Side-chain changes in a minibinder against a STAS domain

The target is a STAS domain-containing protein from Planctomycetota, and the sequence used here may be just one domain of it. Its site is a surface of helices and adjoining loops.

Target sequence: MRISHEDHGVTSLVALAGDFLEESCEVFKKTVSERFESGIRNIVLDMTGVAVIDSVGLESLLWVNDESTRNSGRFKMVGIGGNVSEALNVTRLVRRFDLEESVESAARSLR

The binder is a helical minibinder of 76 residues, which starts as: NKKKEKIEKIAKELEDIAQRLISEAPKLSSEKKDELNDQLDEKVDELEALFGDDIEVILKMLSIFFSAYQKIINSQ

Folding the sequences together gives this model.
């Protein structure tokens, strides 16, 4: 899985491409932690390029959600569809996350 | 402790309902499937009412439901 980011003020737009599986989660958490250490408070996670997620990947999303709240920030996800959307629904996790239709919508909703 | 015991009891009830839904799905009417999903959601609501957003409880539910999800996609 490839990870990129683009920072705008205290918001980081983090984009993922590839499968969000256990072997990718350490690098994902490291990338997010580095954004927080740099002064970022809000994460907008673009998952458009993610077709598959496993349980460790879902745990990592829960972790980012908690870390963002602890840092007095917001965590938003965009690009949720297909198998990722199904995984979030069947695990009853969809209601724990703030889902937006687009990066632009997510950015507009942040302070 | 009593909190952990209560979590495990409700998690066992969730697991039993989820396993029923998986194993019986081909024979269940759409109405019965909806009923079982409503029971799952009621138990999730019960856990959240008792324990709020406790991360240990959330991770336990994830384990149960993701195991069920995997069985569904592997059976298709």

Along the target, the site takes in Ile53, Asp54, Ser55, Leu58, Glu59, Leu62, Trp63 and Asp66, then Asn83, Glu86, Ala87, Val90, Thr91, Arg92, Leu93 and Arg96. All structures here are models, and every verdict on binding is a prediction drawn from them rather than a measurement. Each mutant is built on the working design, the best so far, and compared with it. Changes always refer to binder residues.

We begin with Asn37→Tyr + Val44→Trp + Ile58→Trp, which is predicted to perform on a par with the starting design. These changes put large aromatic rings on the binder's second helix (37 and 44) and third helix (58). Neither the start nor the mutant settles into a reliable position on the target, so there are no contacts to compare. The start remains the working design.

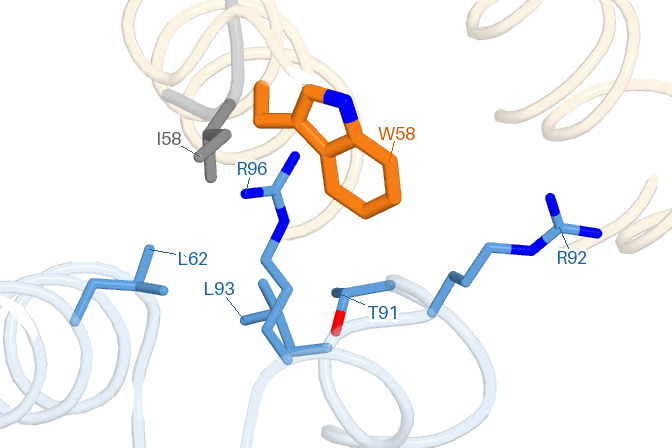
Ile58→Trp near target Leu62, Thr91, Arg92, Leu93 and Arg96, with the old side chain gray, the new one orange and target residues blue. The close-ups each come from a single predicted structure, whose polar contacts are dashed; only those that persist from model to model count as bonds in the text.

The binder is next altered by Glu48→Pro + Tyr69→Phe, and its predicted grip loosens. Again, neither version docks convincingly. Proline lacks the backbone NH that a helix uses for hydrogen bonding and may disturb the second helix, while phenylalanine removes a hydroxyl from the third. We cannot tell which matters, and both are dropped.

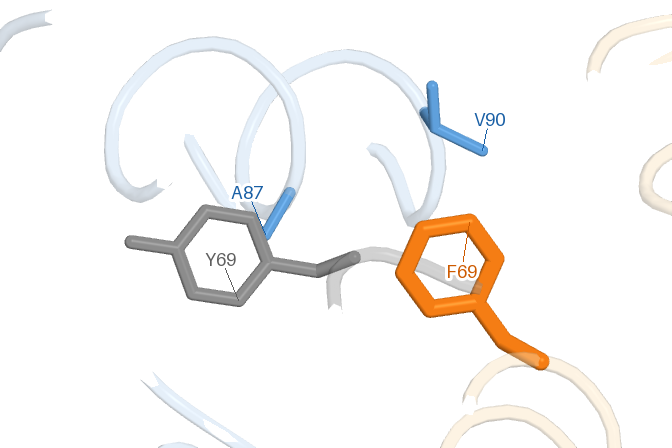
Tyr69→Phe near target Ala87 and Val90, with the old binder laid onto the new pose.

Ser63→His may make the binder more potent, according to the model. A well-defined complex now appears, in which His63 on the third helix hydrogen-bonds to target Glu59. Histidine reaches farther than serine and can donate a hydrogen bond to a carboxylate, which plausibly helps fix the helix in place. His63 enters the working design.

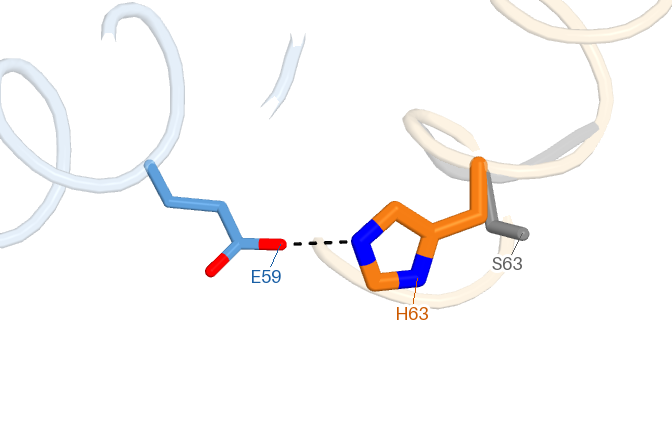
Ser63→His beside target Glu59.

What Pro26→Ser + Leu62→Ile produces is weaker predicted binding. Pro26, in the first helix, has no lasting contact with the target, whereas binder Leu62 rests against target Leu58, Glu59, Thr91 and Leu93. The mutant has no dependable placement. Its location makes position 62 the likelier cause, but the pair cannot establish that, and neither change is kept.

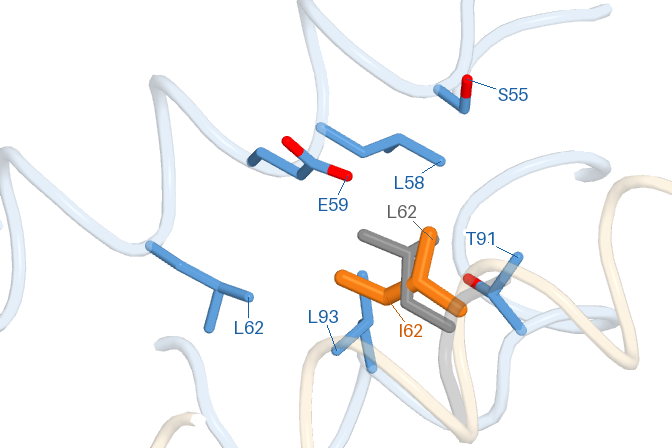
Leu62→Ile among target Ser55, Leu58, Glu59, Leu62, Thr91 and Leu93.

The computed effect of Leu40→His + His63→Pro is strongly detrimental. Beforehand, Leu40 on the second helix only grazes target Arg92, and His63 bonds to target Glu59; afterward, the complex is no longer well defined. Proline cannot supply that bond and may kink the third helix, though the more polar residue at 40 could also contribute. Both are discarded.

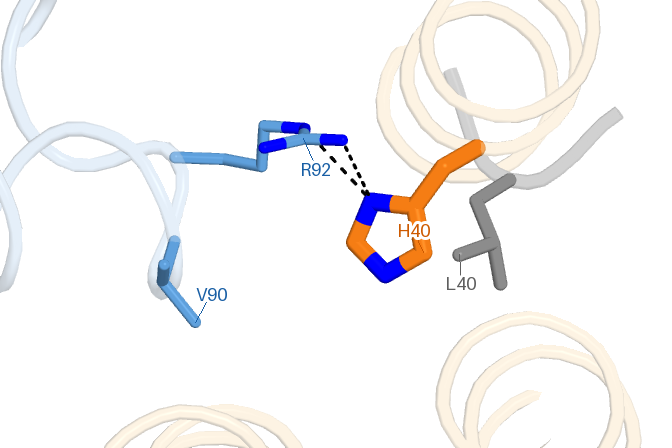
Leu40→His near target Val90 and Arg92.

Now set Tyr69→Trp against the working design: the mutant is predicted to bind tighter. Tyrosine at this third-helix position hydrogen-bonds to target Glu86 and lies against Glu86 and Val90. Tryptophan preserves all of this and also covers target Ala87. Its indole still offers a donor to the acid, so the gain probably comes from adding nonpolar contact without giving up the polar one. Trp69 is carried forward.

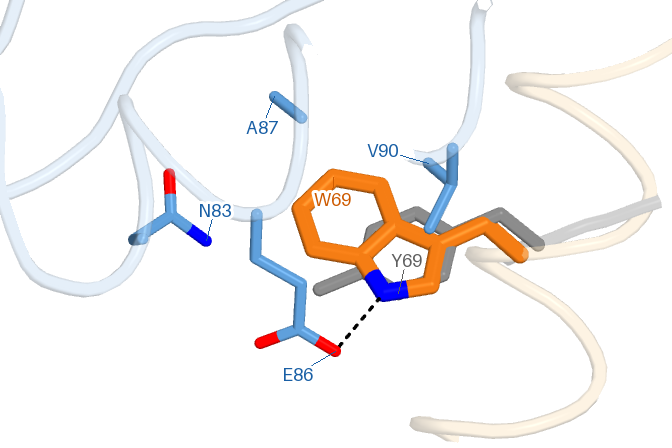
Tyr69→Trp with target Asn83, Glu86, Ala87 and Val90.

Against the target, the Asp41→Lys form is expected to perform far worse than the working design. Asp41, on the second helix, makes a salt bridge with target Arg92, and with lysine there the model finds no trustworthy arrangement. Reversing the charge presumably turns attraction into repulsion, in a region that also holds target Arg95 and Arg96. Asp41 stays.

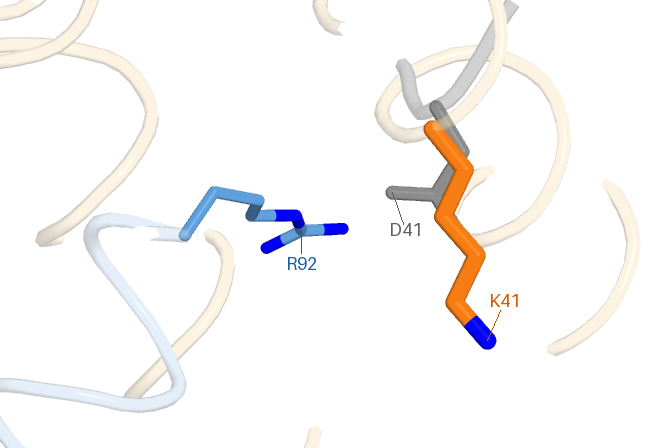
Asp41→Lys near target Arg92, with the mutant laid onto the earlier design's pose.

With Phe65→His, the modelled grip is greatly loosened. Phe65 on the third helix presses against target Thr91 and Arg92, and the histidine mutant fails to dock with any certainty. Histidine is still a ring, but its nitrogens are costly to bury without partners. The position seems to need a nonpolar side chain, and the change is rejected.

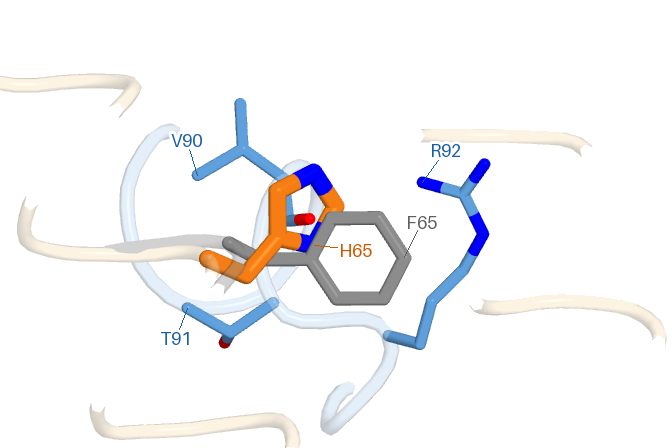
Phe65→His near target Val90, Thr91 and Arg92.

Leu59→Gln + Leu62→Tyr is predicted to leave the binder less potent. On the third helix, Leu59 leans on target Glu59, while binder Leu62 meets target Leu58, Glu59, Thr91 and Leu93. The mutant's placement is uncertain. Tyrosine may be too bulky for its space, and glutamine gives up nonpolar surface, but the two effects cannot be separated. Both leucines remain.

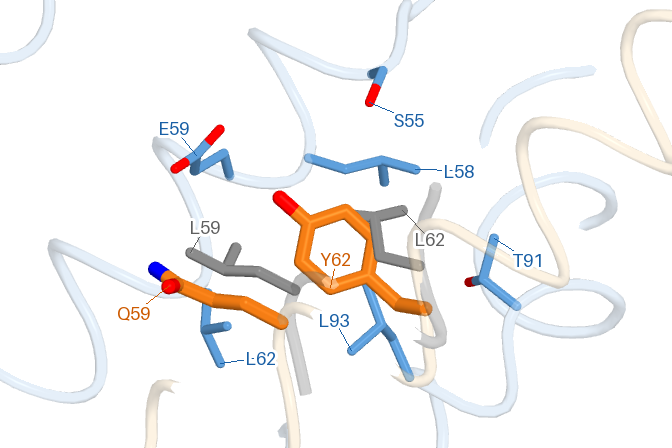
Leu62→Tyr and Leu59→Gln with target Ser55, Leu58, Glu59, Leu62, Thr91 and Leu93.

Leu59→Ile yields essentially unaltered binding in the model. Isoleucine lies against target Glu59 just as leucine does. Elsewhere, binder Ile55 gains contact with target Leu62, and binder Asp45 loses a salt bridge to target Arg95. These shifts may offset each other, or may simply be minor. The working design stands.

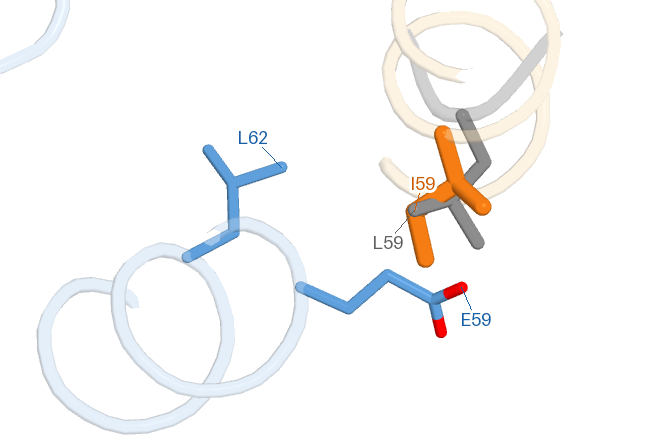
Leu59→Ile beside target Glu59 and Leu62.

The predicted effect of Leu59→Val is neutral. The shorter side chain still touches target Glu59, and binder Ile55 again picks up target Leu62. Since leucine, isoleucine and valine fare alike, position 59 appears undemanding about the exact shape of an aliphatic group. With nothing gained, Leu59 stays.

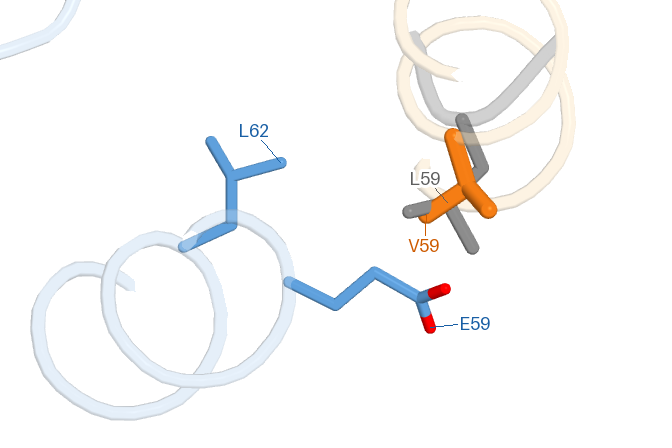
Leu59→Val beside target Glu59 and Leu62.

In a comparison of Met61→Arg with the working design, the mutant is expected to bind tighter. Methionine here on the third helix only brushes target Arg96. Arginine hydrogen-bonds to the backbone of target Arg92, although this puts its positive charge close to Arg96. The bond apparently outweighs the repulsion, a reminder that even a basic patch offers backbone carbonyls as acceptors. Arg61 is adopted.

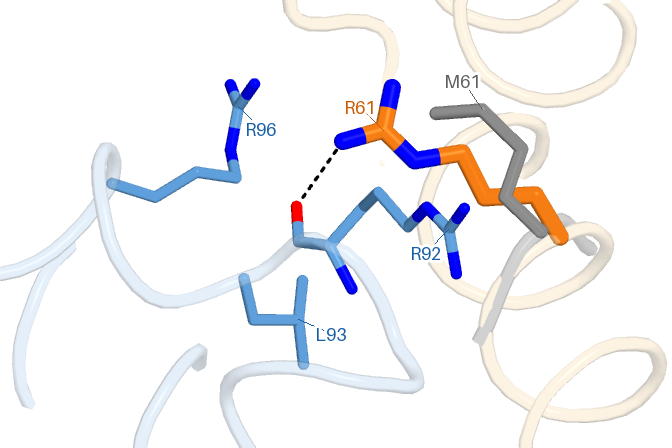
Met61→Arg with target Arg92, Leu93 and Arg96.

The Glu48→Asp + Phe65→Leu form performs better than the working design in the prediction. Glu48 forms salt bridges to target Arg95 and Arg96, and the shorter aspartate keeps only the latter. Leu65 retains phenylalanine's contact with target Thr91 but not with Arg92, and binder Asp53 loses a salt bridge to target Arg96. In return, binder Leu40 and Val44 close against target Arg92, and the backbone of binder Asn37 hydrogen-bonds to it. Smaller side chains may let the second helix settle around that arginine, though neither change can be credited alone. Both are kept.

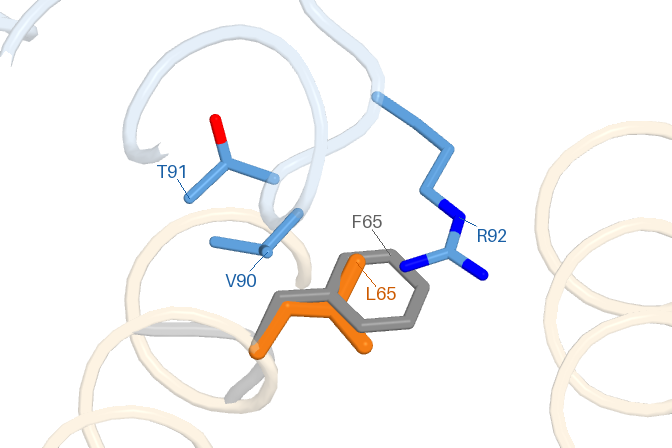
Phe65→Leu near target Val90, Thr91 and Arg92.

Altering the binder by Ala25→Gly + Leu59→Phe + Phe66→Tyr tightens its computed grip. Position 25, in the first helix, makes no steady contact before or after. Phe59 keeps target Glu59 and extends to target Leu62. On the same helix, Tyr66 retains target Asp54, Ser55 and Thr91 but gives up Leu58. Binder Ile55 also meets target Leu62, and Arg61 now lies against target Arg92. Wider coverage by Phe59 and a more polar ring beside Asp54 and Ser55 are both plausible benefits, but neither is isolated. All three changes go forward.

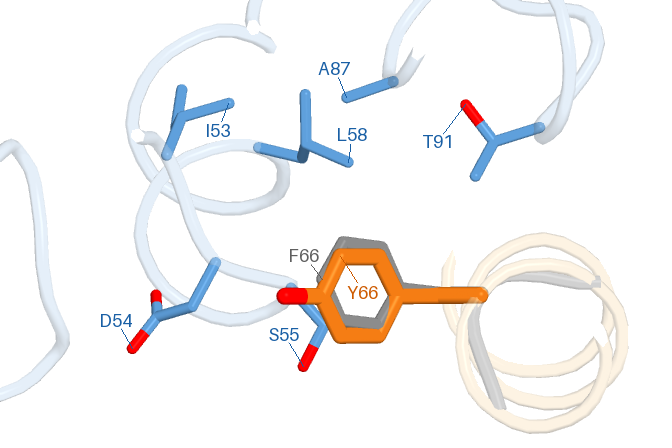
Phe66→Tyr with target Ile53, Asp54, Ser55, Leu58, Ala87 and Thr91.

Leu62→Ile, now on its own, is predicted to make the binder less potent. Both side chains touch target Ser55, Leu58 and Leu93, so the visible losses are nearby: binder Arg61 no longer rests on target Arg92, nor Tyr66 on target Thr91. Isoleucine branches closer to the backbone and may change how the helix is seated. That would also fit the earlier mutant containing this change. Leu62 stays.

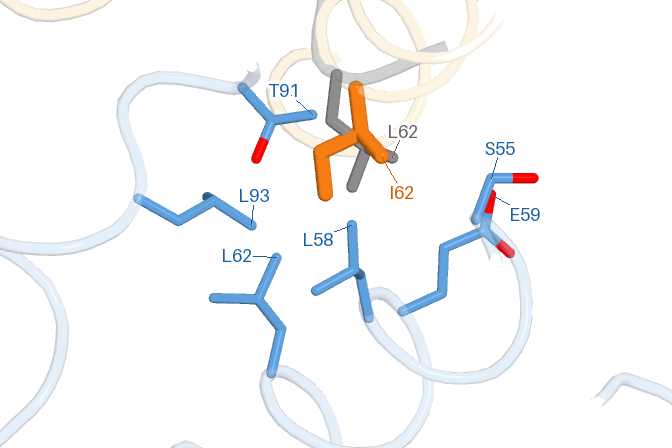
Leu62→Ile among target Ser55, Leu58, Glu59, Leu62, Thr91 and Leu93.

What His63→Lys gives is about the same predicted binding. In the working design, His63 both hydrogen-bonds to and lies against target Ser55 and Glu59. Lysine trades these contacts for a salt bridge with Glu59. Either way of engaging the acid seems to serve, and histidine is retained.

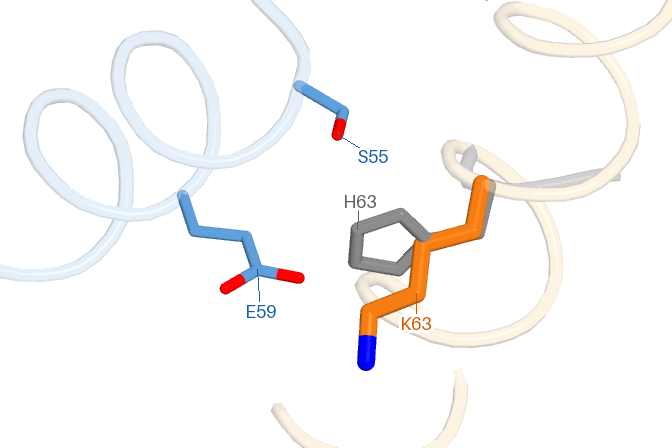
His63→Lys beside target Ser55 and Glu59.

The modelled effect of Asp53→Asn is neutral. This binder loop residue has made no persistent contact since its bridge to target Arg96 disappeared, and asparagine makes none either. Its charge appears to matter little in this arrangement, so the change is not taken up.

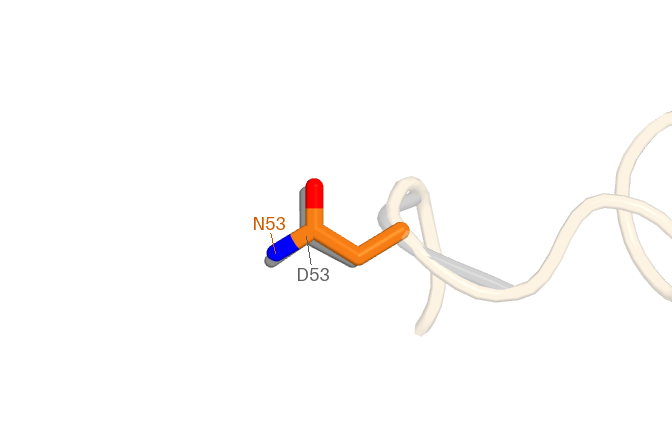
Asp53→Asn, with no target residue close enough to be drawn.

The best design overall therefore carries Ala25→Gly + Glu48→Asp + Leu59→Phe + Met61→Arg + Leu62 unchanged beside His63 from Ser63→His, together with Phe65→Leu + Phe66→Tyr + Tyr69→Trp. It is predicted to bind far better than the start, through a confidently modelled interface.

Its sequence is: NKKKEKIEKIAKELEDIAQRLISEGPKLSSEKKDELNDQLDEKVDELDALFGDDIEVIFKRLHILYSAWQKIINSQ

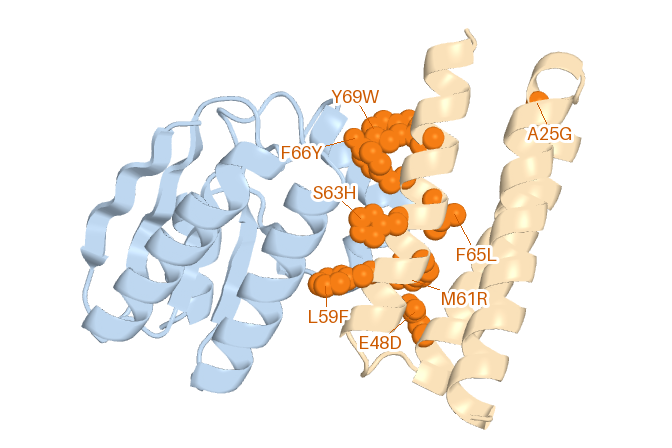
The whole final complex, with the target pale blue, the binder pale orange and the side chains that differ from the start as orange spheres.

The predictions favor a binder whose third helix carries most of the packing. Position 62 prefers leucine, against target Leu58 and Leu93. Position 65 suits a nonpolar residue against target Thr91, and binder Ile55, Ile58 and Phe59 cover target Leu62. Tyr66 lies by target Asp54 and Ser55, though it and Phe59 are supported only as part of a group. The target's acids favor donors that reach them: histidine or lysine at 63 for Glu59, and tryptophan at 69 for Glu86, with its ring over Ala87 and Val90.

For the target's arginines, the predictions favor acids on the second helix, with Asp41 facing Arg92 and Asp48 facing Arg96. Binder Asn37, Leu40 and Val44 surround target Arg92, and arginine at 61 bonds to the backbone of target Thr91 and Arg92. The models argue against lysine at 41, histidine at 65 and isoleucine at 62, and, less directly because other changes came with them, against tyrosine at 62 and proline at helical positions 48 and 63.